# Mutating an antibody Fv against PTS transporter subunit EIIB

The target is the bacterial PTS transporter subunit EIIB.

Target sequence: MNNADIAKKILDKVGGKENVFSNVACMTRLRIGIRDDSKVNIDQLKRVAGVLAVVEADTLQVVLGPGKVNKVAEPFAELTGYPLGSADEDDDTISTDIKQANLQELKSMASQNK

Starting Fv, numbered sequentially along each chain: VH: EVKLQESGPSLVKPSQTLSLTCSVTGDSITYLLLSWIRQFPGNRLEYMGFVAFSGSAEYNPSLKSRISITRDTSKNQYYLDLNSVTTEDTAVYYCANDGGKYWGQGTTVTVSS VL: DIELTQSPATLSVTPGNSVSISCRASQSVQASSGRVFLFWYQQKSHESPRLLIKYPRGPLSGIPSRFSGSGSGTDFTLSINSVETEDLAVYFCQQNFQEPTTFGGGTKLEIK

Here is the predicted structure of the unmutated complex.
């Protein structure tokens, strides 16, 4: 599967280009700004070839690994129409893990109350 | 924040397997992509490969027939095995988070008879 | 593999002066979008490398503002304005444009 096909599959599993408002590449991860989290199919996104992990934080982070991230991010940004943003916001770190765990717990509690 | 520490033997004989451990502590390691990078005498750096927490691994093609990067999630440990070593594998071996954000302190391995 | 060639191999400077370190790639590490997939690292004696610069040209949080990156296509420069004695180190570039990710051979900065 070529990198453009991987980008298309990622975009489909995150709800299409209308559900995206930004895209940023860093050392190993593609960060995607998502409008409506309910349109993201996390389980299917994890199964896309080349996707090593998915991290839900302030943005949706798709871990692709060194090198490959850039080859996928370029066609992804072409599909969304947003410029591929700077990586200087450090989204290839794990420093957001505590925030992510709290956010996932809050999302789980919200689902139970809905 | 992730903290990384390499360990293993400092001397390995030619033709044997080099086996190293990276012990990981810190916040959540569930999304960790653990890389191995080595530095030869004379400073040259070589990216060796990675393993994701899921067990999925990818390797530098220059090493693909000799290298295995694995993990044990119950111990928060990641492993490098490099088979059939020669003196050219003498280097400082680093584990690193996500290809280079955080690095361990490195462990020196000499391959010598 | 994309080969990165750094020059000079060794650079000697008096504190307060500025220096530039070159990294030249064997093929472009800049995408058609204009995005550059290059990093710079600092490695002090007996330490592991430390990430300094992600393009586009800004230092990471906690890195002194005297460090900056510039360049495009195949030619990149790390600049250090008003070098301080603590800047004694080997500096490496890294491309992340194409698998496998590769490093330059390093430039040793010595302080006179």
């Amino acid at each position: 599967m070529n990198n453009a096909d991987i980008a298309k599959k990622i975009l489909d599993k995150v709800g299409g280009k209308e559900n995206v408002f930004s895209n940023v590449a860093c050392m190993t991860r593609l960060r995607i700004g998502i409008r409506d989290d309910s349109k993201v199919n996390i389980d299917q996104l994890k199964r896309v070839a080349g996707v090593l992990a998915v991290v839900e934080a302030d943005t949706l982070q798709v871990v692709l690994g060194p090198g490959k991230v850039n080859k996928v991010a370029e066609p992804f940004a072409e599909l969304t129409g947003y410029p591929l943003g700077s990586a200087d916001e450090d989204d290839d770190t794990i420093s957001t893990d505590i925030k992510q765990a709290n956010l996932q717990e809050l999302k789980s509690m919200a689902s139970q109350n809905k | 924040e992730v903290k990384l520490q390499e360990s293993g033997p400092s001397l390995v004989k030619p033709s044997q397997t080099l086996s190293l451990t990276c012990s990981v502590t810190g916040d959540s390691i569930t999304y960790l992509l653990l890389s191995w990078i080595r530095q030869f005498p004379g400073n040259r750096l070589e990216y060796m490969g990675f393993v994701a927490f899921s067990g999925s691994a990818e390797y530098n093609p220059s090493l693909k027939s000799r290298i295995s990067i694995t993990r044990d999630t119950s111990k928060n440990q990641y492993y490098l095995d490099l088979n059939s070593v020669t003196t050219e594998d003498t280097a400082v071996y680093y584990c690193a988070n996500d290809g280079g954000k955080y690095w361990g302190q490195g462990t020196t391995v000499t391959v010598s008879s | 593999d994309i080969e990165l060639t750094q020059s000079p191999a060794t650079l000697s400077v008096t504190p307060g002066n500025s220096v530039s370190i070159s990294c030249r790639a064997s093929q472009s590490v800049q995408a058609s979008s204009g995005r550059v997939f290059l990093f710079w690292y600092q490695q002090k004696s007996h330490e592991s490398p430390r990430l300094l610069i992600k393009y586009p040209r800004g230092p990471l949080s906690g890195i002194p503002s005297r460090f900056s990156g510039s360049g495009s296509g195949t030619d990149f420069t790390l600049s250090i304005n008003s070098v301080e004695t603590e800047d004694l180190a080997v500096y490496f570039c890294q491309q992340n444009f194409q698998e496998p990710t590769t490093f330059g051979g390093g430039t040793k900065l010595e302080i006179k």

All structures and binding effects described here are computed predictions, not measurements.

## Trial 1

Heavy-chain Leu32 rests against target Ile94, and heavy-chain Phe50 against target Leu52 and Pro66. Suppose L32T+F50D is introduced: what happens to binding?

It likely weakens greatly, and no reliable pose emerges. A carboxylate probably suits this nonpolar patch poorly, though either mutation could be responsible.

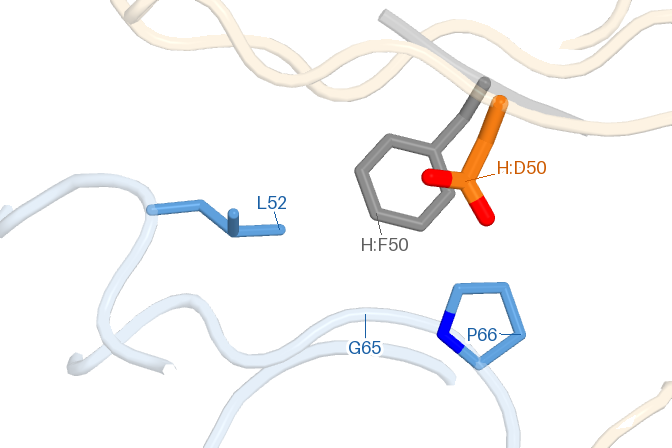
Heavy-chain F50D, overlaid on the earlier pose, with the old side chain gray, the new orange, and target Leu52, Gly65 and Pro66 blue. Dashes in these pictures mark polar contacts in a single prediction; only those that persist from model to model count as bonds in the text.

## Trial 2

Heavy-chain Leu33 contacts target Thr28, Leu52 and Val63. Light-chain Arg35 touches target Ser86 and hydrogen-bonds to the backbone of Ala25 and Gly85. Does L33Q+R35D improve binding, or is it a liability?

It is a severe predicted liability, leaving the pose uncertain. Glutamine may spoil hydrophobic packing, while aspartate cannot donate arginine's hydrogen bonds.

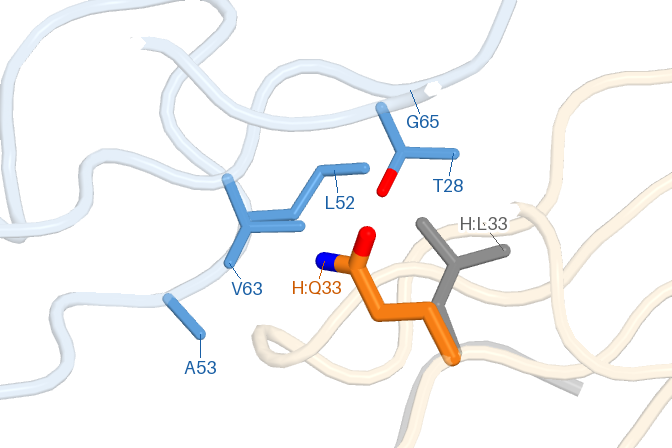
Heavy-chain L33Q, overlaid on the earlier pose, with target Thr28, Leu52, Ala53, Val63 and Gly65.

## Trial 3

Light-chain Asn96 hydrogen-bonds to the target backbone at Met27 and Gly67, touches Pro66, and bonds to target Asn70 through its own backbone. Is N96Q a tighter or looser binder than the current lead?

Much looser, by prediction, with no dependable pose. Glutamine keeps the amide, but its extra methylene probably pushes that group out of position.

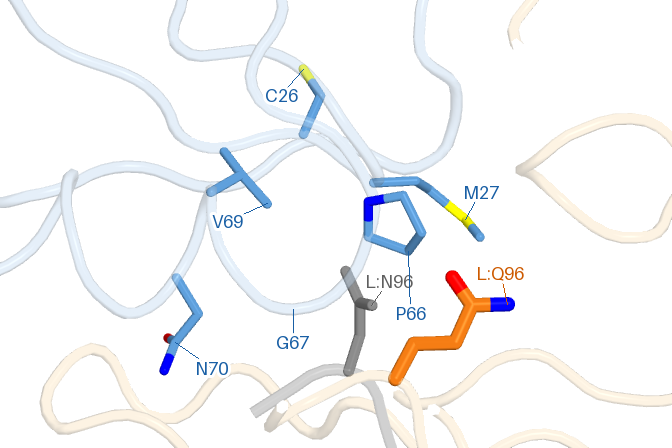
Light-chain N96Q with target Met27, Pro66, Gly67 and Asn70.

## Trial 4

Heavy-chain Tyr31 lies against target Val54 and Val55, and light-chain Ser33 hydrogen-bonds to target Glu74. What would Y31F+S33P do to binding?

It would probably weaken it. The new contacts are uncertain, but both mutations remove a hydroxyl, and proline may also distort its loop.

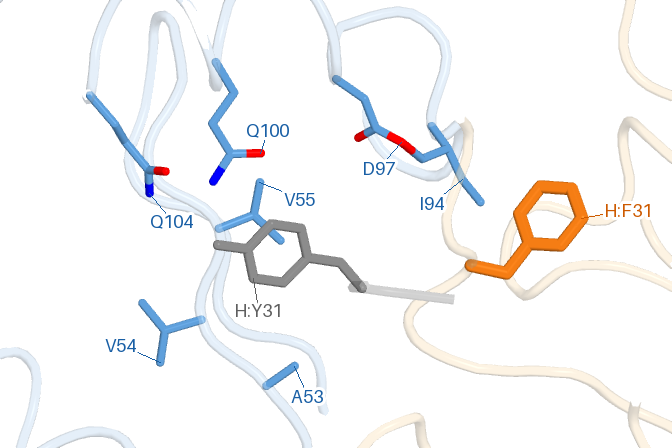
Heavy-chain Y31F, overlaid on the earlier pose, with target Ala53, Val54, Val55 and Ile94.

## Trial 5

Light-chain S33N alone replaces the serine bonded to target Glu74. Does it help or hurt binding?

It is predicted to hurt, and the complex cannot be placed reliably. Asparagine can still donate hydrogen bonds, so serine's small size may matter too.

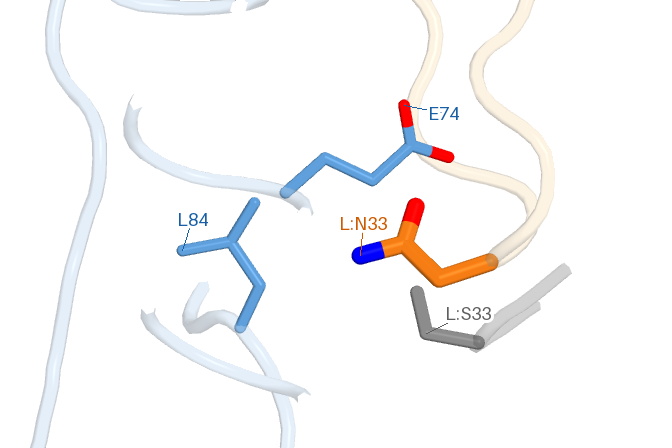
Light-chain S33N with target Glu74 and Leu84.

## Trial 6

Light-chain Phe39 sits against target Met27. Relative to the current lead, does F39R bind more tightly or more loosely?

Far more loosely, as computed, with no trustworthy pose. Methionine pairs well with aromatic rings, and arginine probably buries a charge there instead.

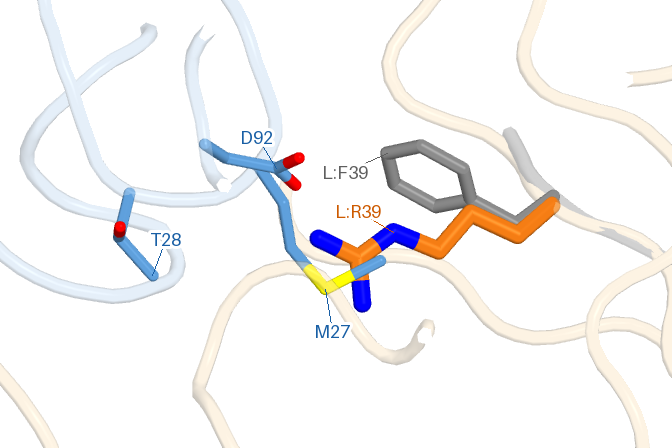
Light-chain F39R, overlaid on the earlier pose, with target Met27, Thr28 and Asp92.

## Trial 7

Light-chain Phe97 leans on target Lys71. Suppose F97L is made: how does binding respond?

It probably changes little, so phenylalanine stays. Leucine only grazes target Gly67, Asn70 and Lys71. Light-chain Lys54 gains a salt bridge to target Asp91 while light-chain Pro56 leaves target Ser86, so gains and losses may cancel.

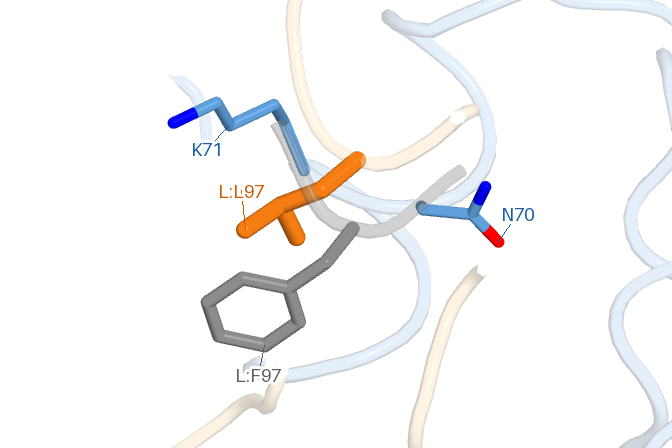
Light-chain F97L with target Asn70 and Lys71.

## Trial 8

Heavy-chain Asp27 brushes target Ile94 and Ser95, and light-chain Glu99 contacts target Gly67 and Lys68. Is D27N+E99Y an improvement or a liability?

Neither: it is predicted to be neutral and is not kept. Asn27 has no lasting contact, while Tyr99 meets target Pro66. Heavy-chain Asp98 gains a hydrogen bond to target Thr28, and light-chain Pro56 loses target Ser86, apparently an even trade.

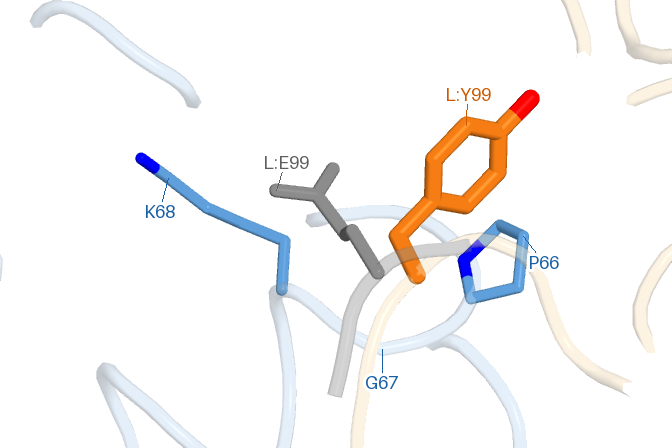
Light-chain E99Y with target Pro66, Gly67 and Lys68.

## Trial 9

Heavy-chain Leu32 touches target Ile94, and light-chain Arg35 engages target Ala25, Gly85 and Ser86. Is L32Y+R35N a tighter or looser binder than the current lead?

Much tighter, by prediction, and it becomes the current lead. Asn35 hydrogen-bonds to target Glu74, while Tyr32 just reaches target Arg29. The pose shifts, separating heavy-chain Tyr31 from target Val55 and light-chain Pro56 from target Ser86. The Fv may sit better overall, but neither mutation can be credited alone.

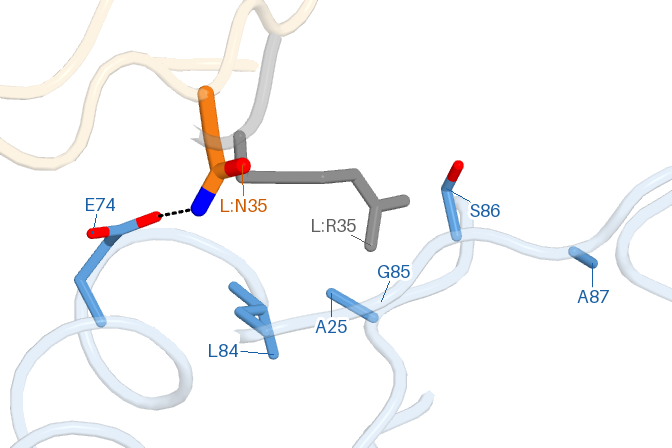
Light-chain R35N with target Ala25, Glu74, Gly85 and Ser86.

## Trial 10

Heavy-chain Phe53 contacts target Met109. Heavy-chain Asp98 touches target Thr28 and forms a salt bridge with Arg29, near the target's like-charged Asp92. What happens to binding with F53M+D98N?

It probably weakens. Met53 meets target Ala53 and Val63, and Asn98 meets target Thr28 and Pro66. The pose shifts, rearranging the bonds to target Glu74 and breaking light-chain Asn96's bond to target Asn70. Losing the salt bridge plausibly outweighs any relief from repulsion.

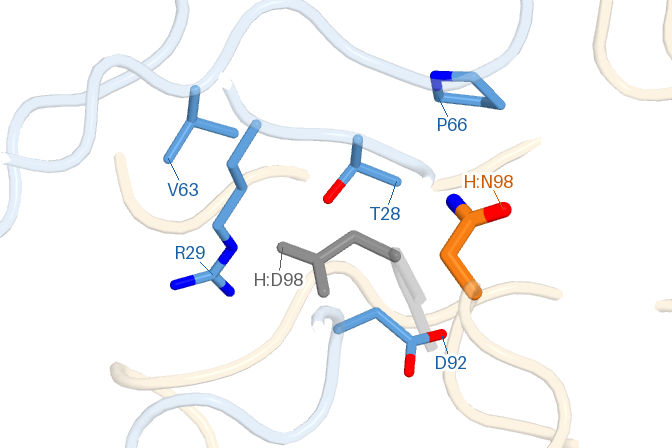
Heavy-chain D98N with target Thr28, Arg29, Pro66 and Asp92.

## Trial 11

Heavy-chain Phe53 rests on target Met109, and light-chain Gln98 skims target Gly67 and Lys71. Does F53K+Q98D improve binding or impair it?

It improves predicted binding, and both mutations join the current lead. Lys53 makes no steady contact, while light-chain Asp98 settles against target Lys71. Charge attraction may help, though the two mutations' effects are not separated.

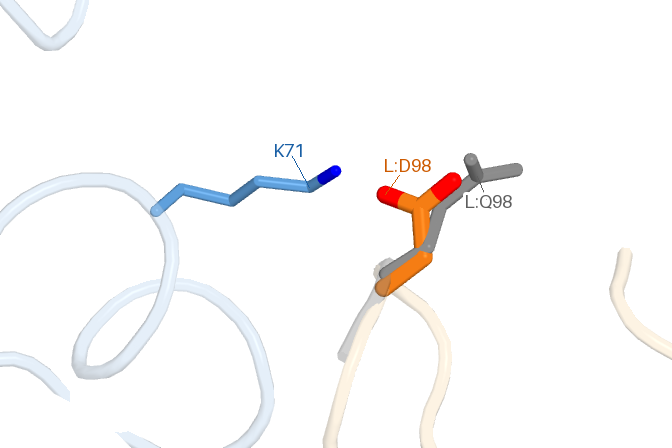
Light-chain Q98D with target Lys71.

## Trial 12

Heavy-chain Phe50 covers target Leu52 and Pro66, and light-chain Asp98 contacts target Lys71. Does F50N+D98Y at these sites bind more tightly or more loosely than the current lead?

It is expected to bind far more loosely, and its pose is unresolved. Losing both aromatic packing and a favorable charge could explain this.

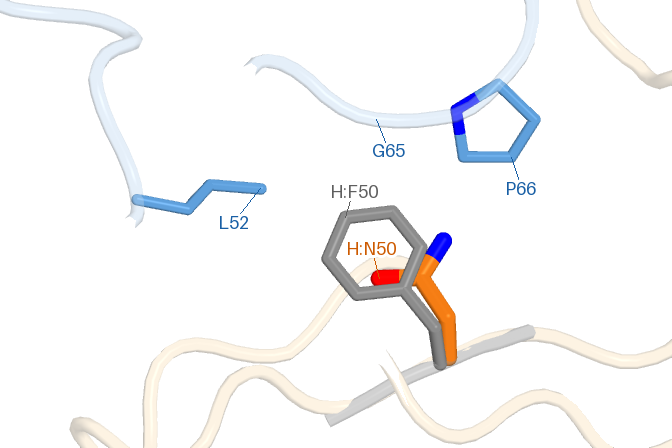
Heavy-chain F50N, overlaid on the earlier pose, with target Leu52, Gly65 and Pro66.

## Trial 13

Heavy-chain Phe50 contacts target Leu52 and Pro66, while heavy-chain Gly99 grazes target Met27 and Thr28. Suppose F50D+G99I is introduced: what follows?

Binding likely weakens. Ile99 reaches target Pro66, but Asp50 scarcely meets the ring's former partners, and light-chain Asn96 loses its bond to target Asn70. Gains elsewhere, including a salt bridge from light-chain Asp98 to target Lys71, apparently cannot compensate.

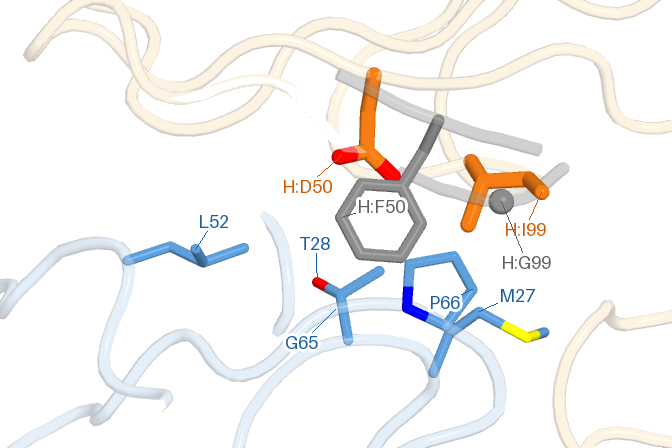
Heavy-chain F50D+G99I with target Met27, Thr28, Leu52 and Pro66.

## Trial 14

Heavy-chain Tyr32 now lies against target Arg29 and hydrogen-bonds to Asp92. Light-chain Phe97 brushes target Gly67 and Lys71. Is Y32K+F97E a benefit or a liability?

A predicted liability. Glu97 forms a salt bridge with target Lys71, but Lys32 moves to target Ala53 and Val55. The new charge pair may not repay the loss of tyrosine's contacts.

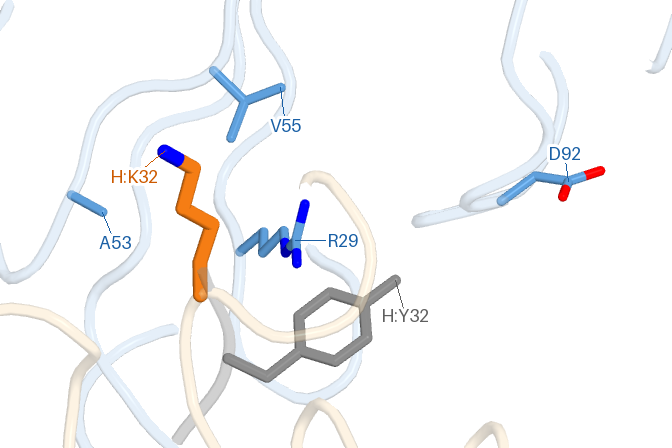
Heavy-chain Y32K with target Arg29, Ala53, Val55 and Asp92.

## Trial 15

Light-chain Ala31 contacts target Glu74, and light-chain Tyr55 skims target Ser86. Is A31S+Y55T tighter or looser than the current lead?

Neither: modelled affinity is about the same, and the pair is not kept. Ser31 adds a hydrogen bond to target Glu74, Thr55 has no stable contact, and heavy-chain Lys101 gains a salt bridge to target Asp92. These polar contacts may only repay the cost of displacing water.

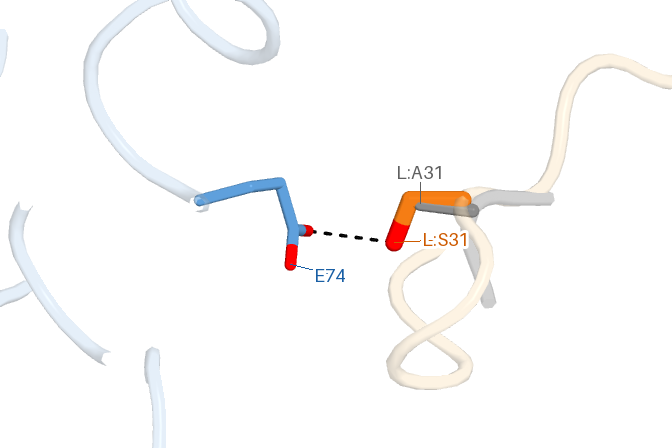
Light-chain A31S with target Glu74, the old binder overlaid on the new pose.

## Trial 16

Light-chain Phe97 touches target Gly67 and Lys71 only lightly. What would F97W do to binding?

It would likely improve it, and the mutation is kept. Trp97 spreads across target Asn70, Lys71 and Glu74, although light-chain Asp98 loses its contact with Lys71. The larger ring probably covers helix surface that phenylalanine and leucine cannot.

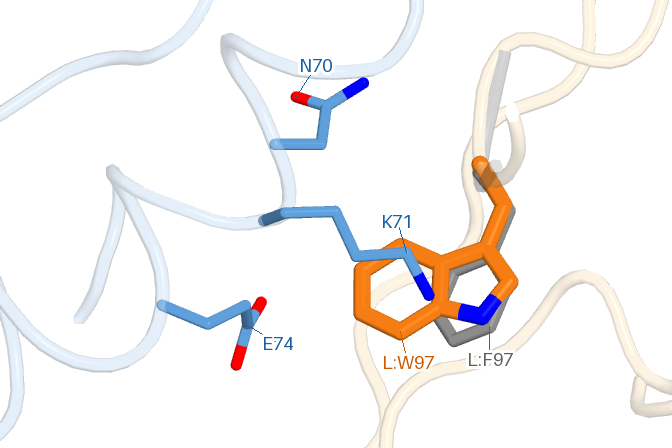
Light-chain F97W with target Asn70, Lys71 and Glu74.

## What the target wants from a binder

The best design carries heavy-chain L32Y+F53K and light-chain R35N+F97W+Q98D, and is predicted to bind far better than the start.

Final sequence: VH: EVKLQESGPSLVKPSQTLSLTCSVTGDSITYYLLSWIRQFPGNRLEYMGFVAKSGSAEYNPSLKSRISITRDTSKNQYYLDLNSVTTEDTAVYYCANDGGKYWGQGTTVTVSS VL: DIELTQSPATLSVTPGNSVSISCRASQSVQASSGNVFLFWYQQKSHESPRLLIKYPRGPLSGIPSRFSGSGSGTDFTLSINSVETEDLAVYFCQQNWDEPTTFGGGTKLEIK

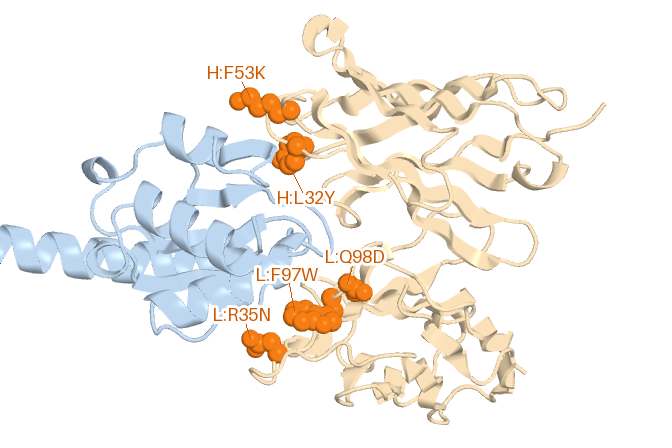
The final complex, with the target pale blue, the binder pale orange and the changed side chains as orange spheres.

The predictions favor hydrophobic side chains at heavy-chain Leu33 and Phe50, over target Leu52, Val63 and Pro66, and at light-chain Phe39, against target Met27. They also favor the short amide of light-chain Asn96 for bonding to the target backbone, and the acid of heavy-chain Asp98 opposite target Arg29.

Along the target helix, they favor a broad ring at light-chain Trp97 and compact hydrogen-bond donors at light-chain Ser33 and Asn35, facing target Glu74. Of the retained mutations, only F97W is tested alone; the others are supported as pairs.

The predictions argue against putting polar or charged groups at the hydrophobic positions, lengthening light-chain Asn96 or replacing light-chain Ser33. An extra hydrogen bond or salt bridge does not by itself ensure better predicted binding.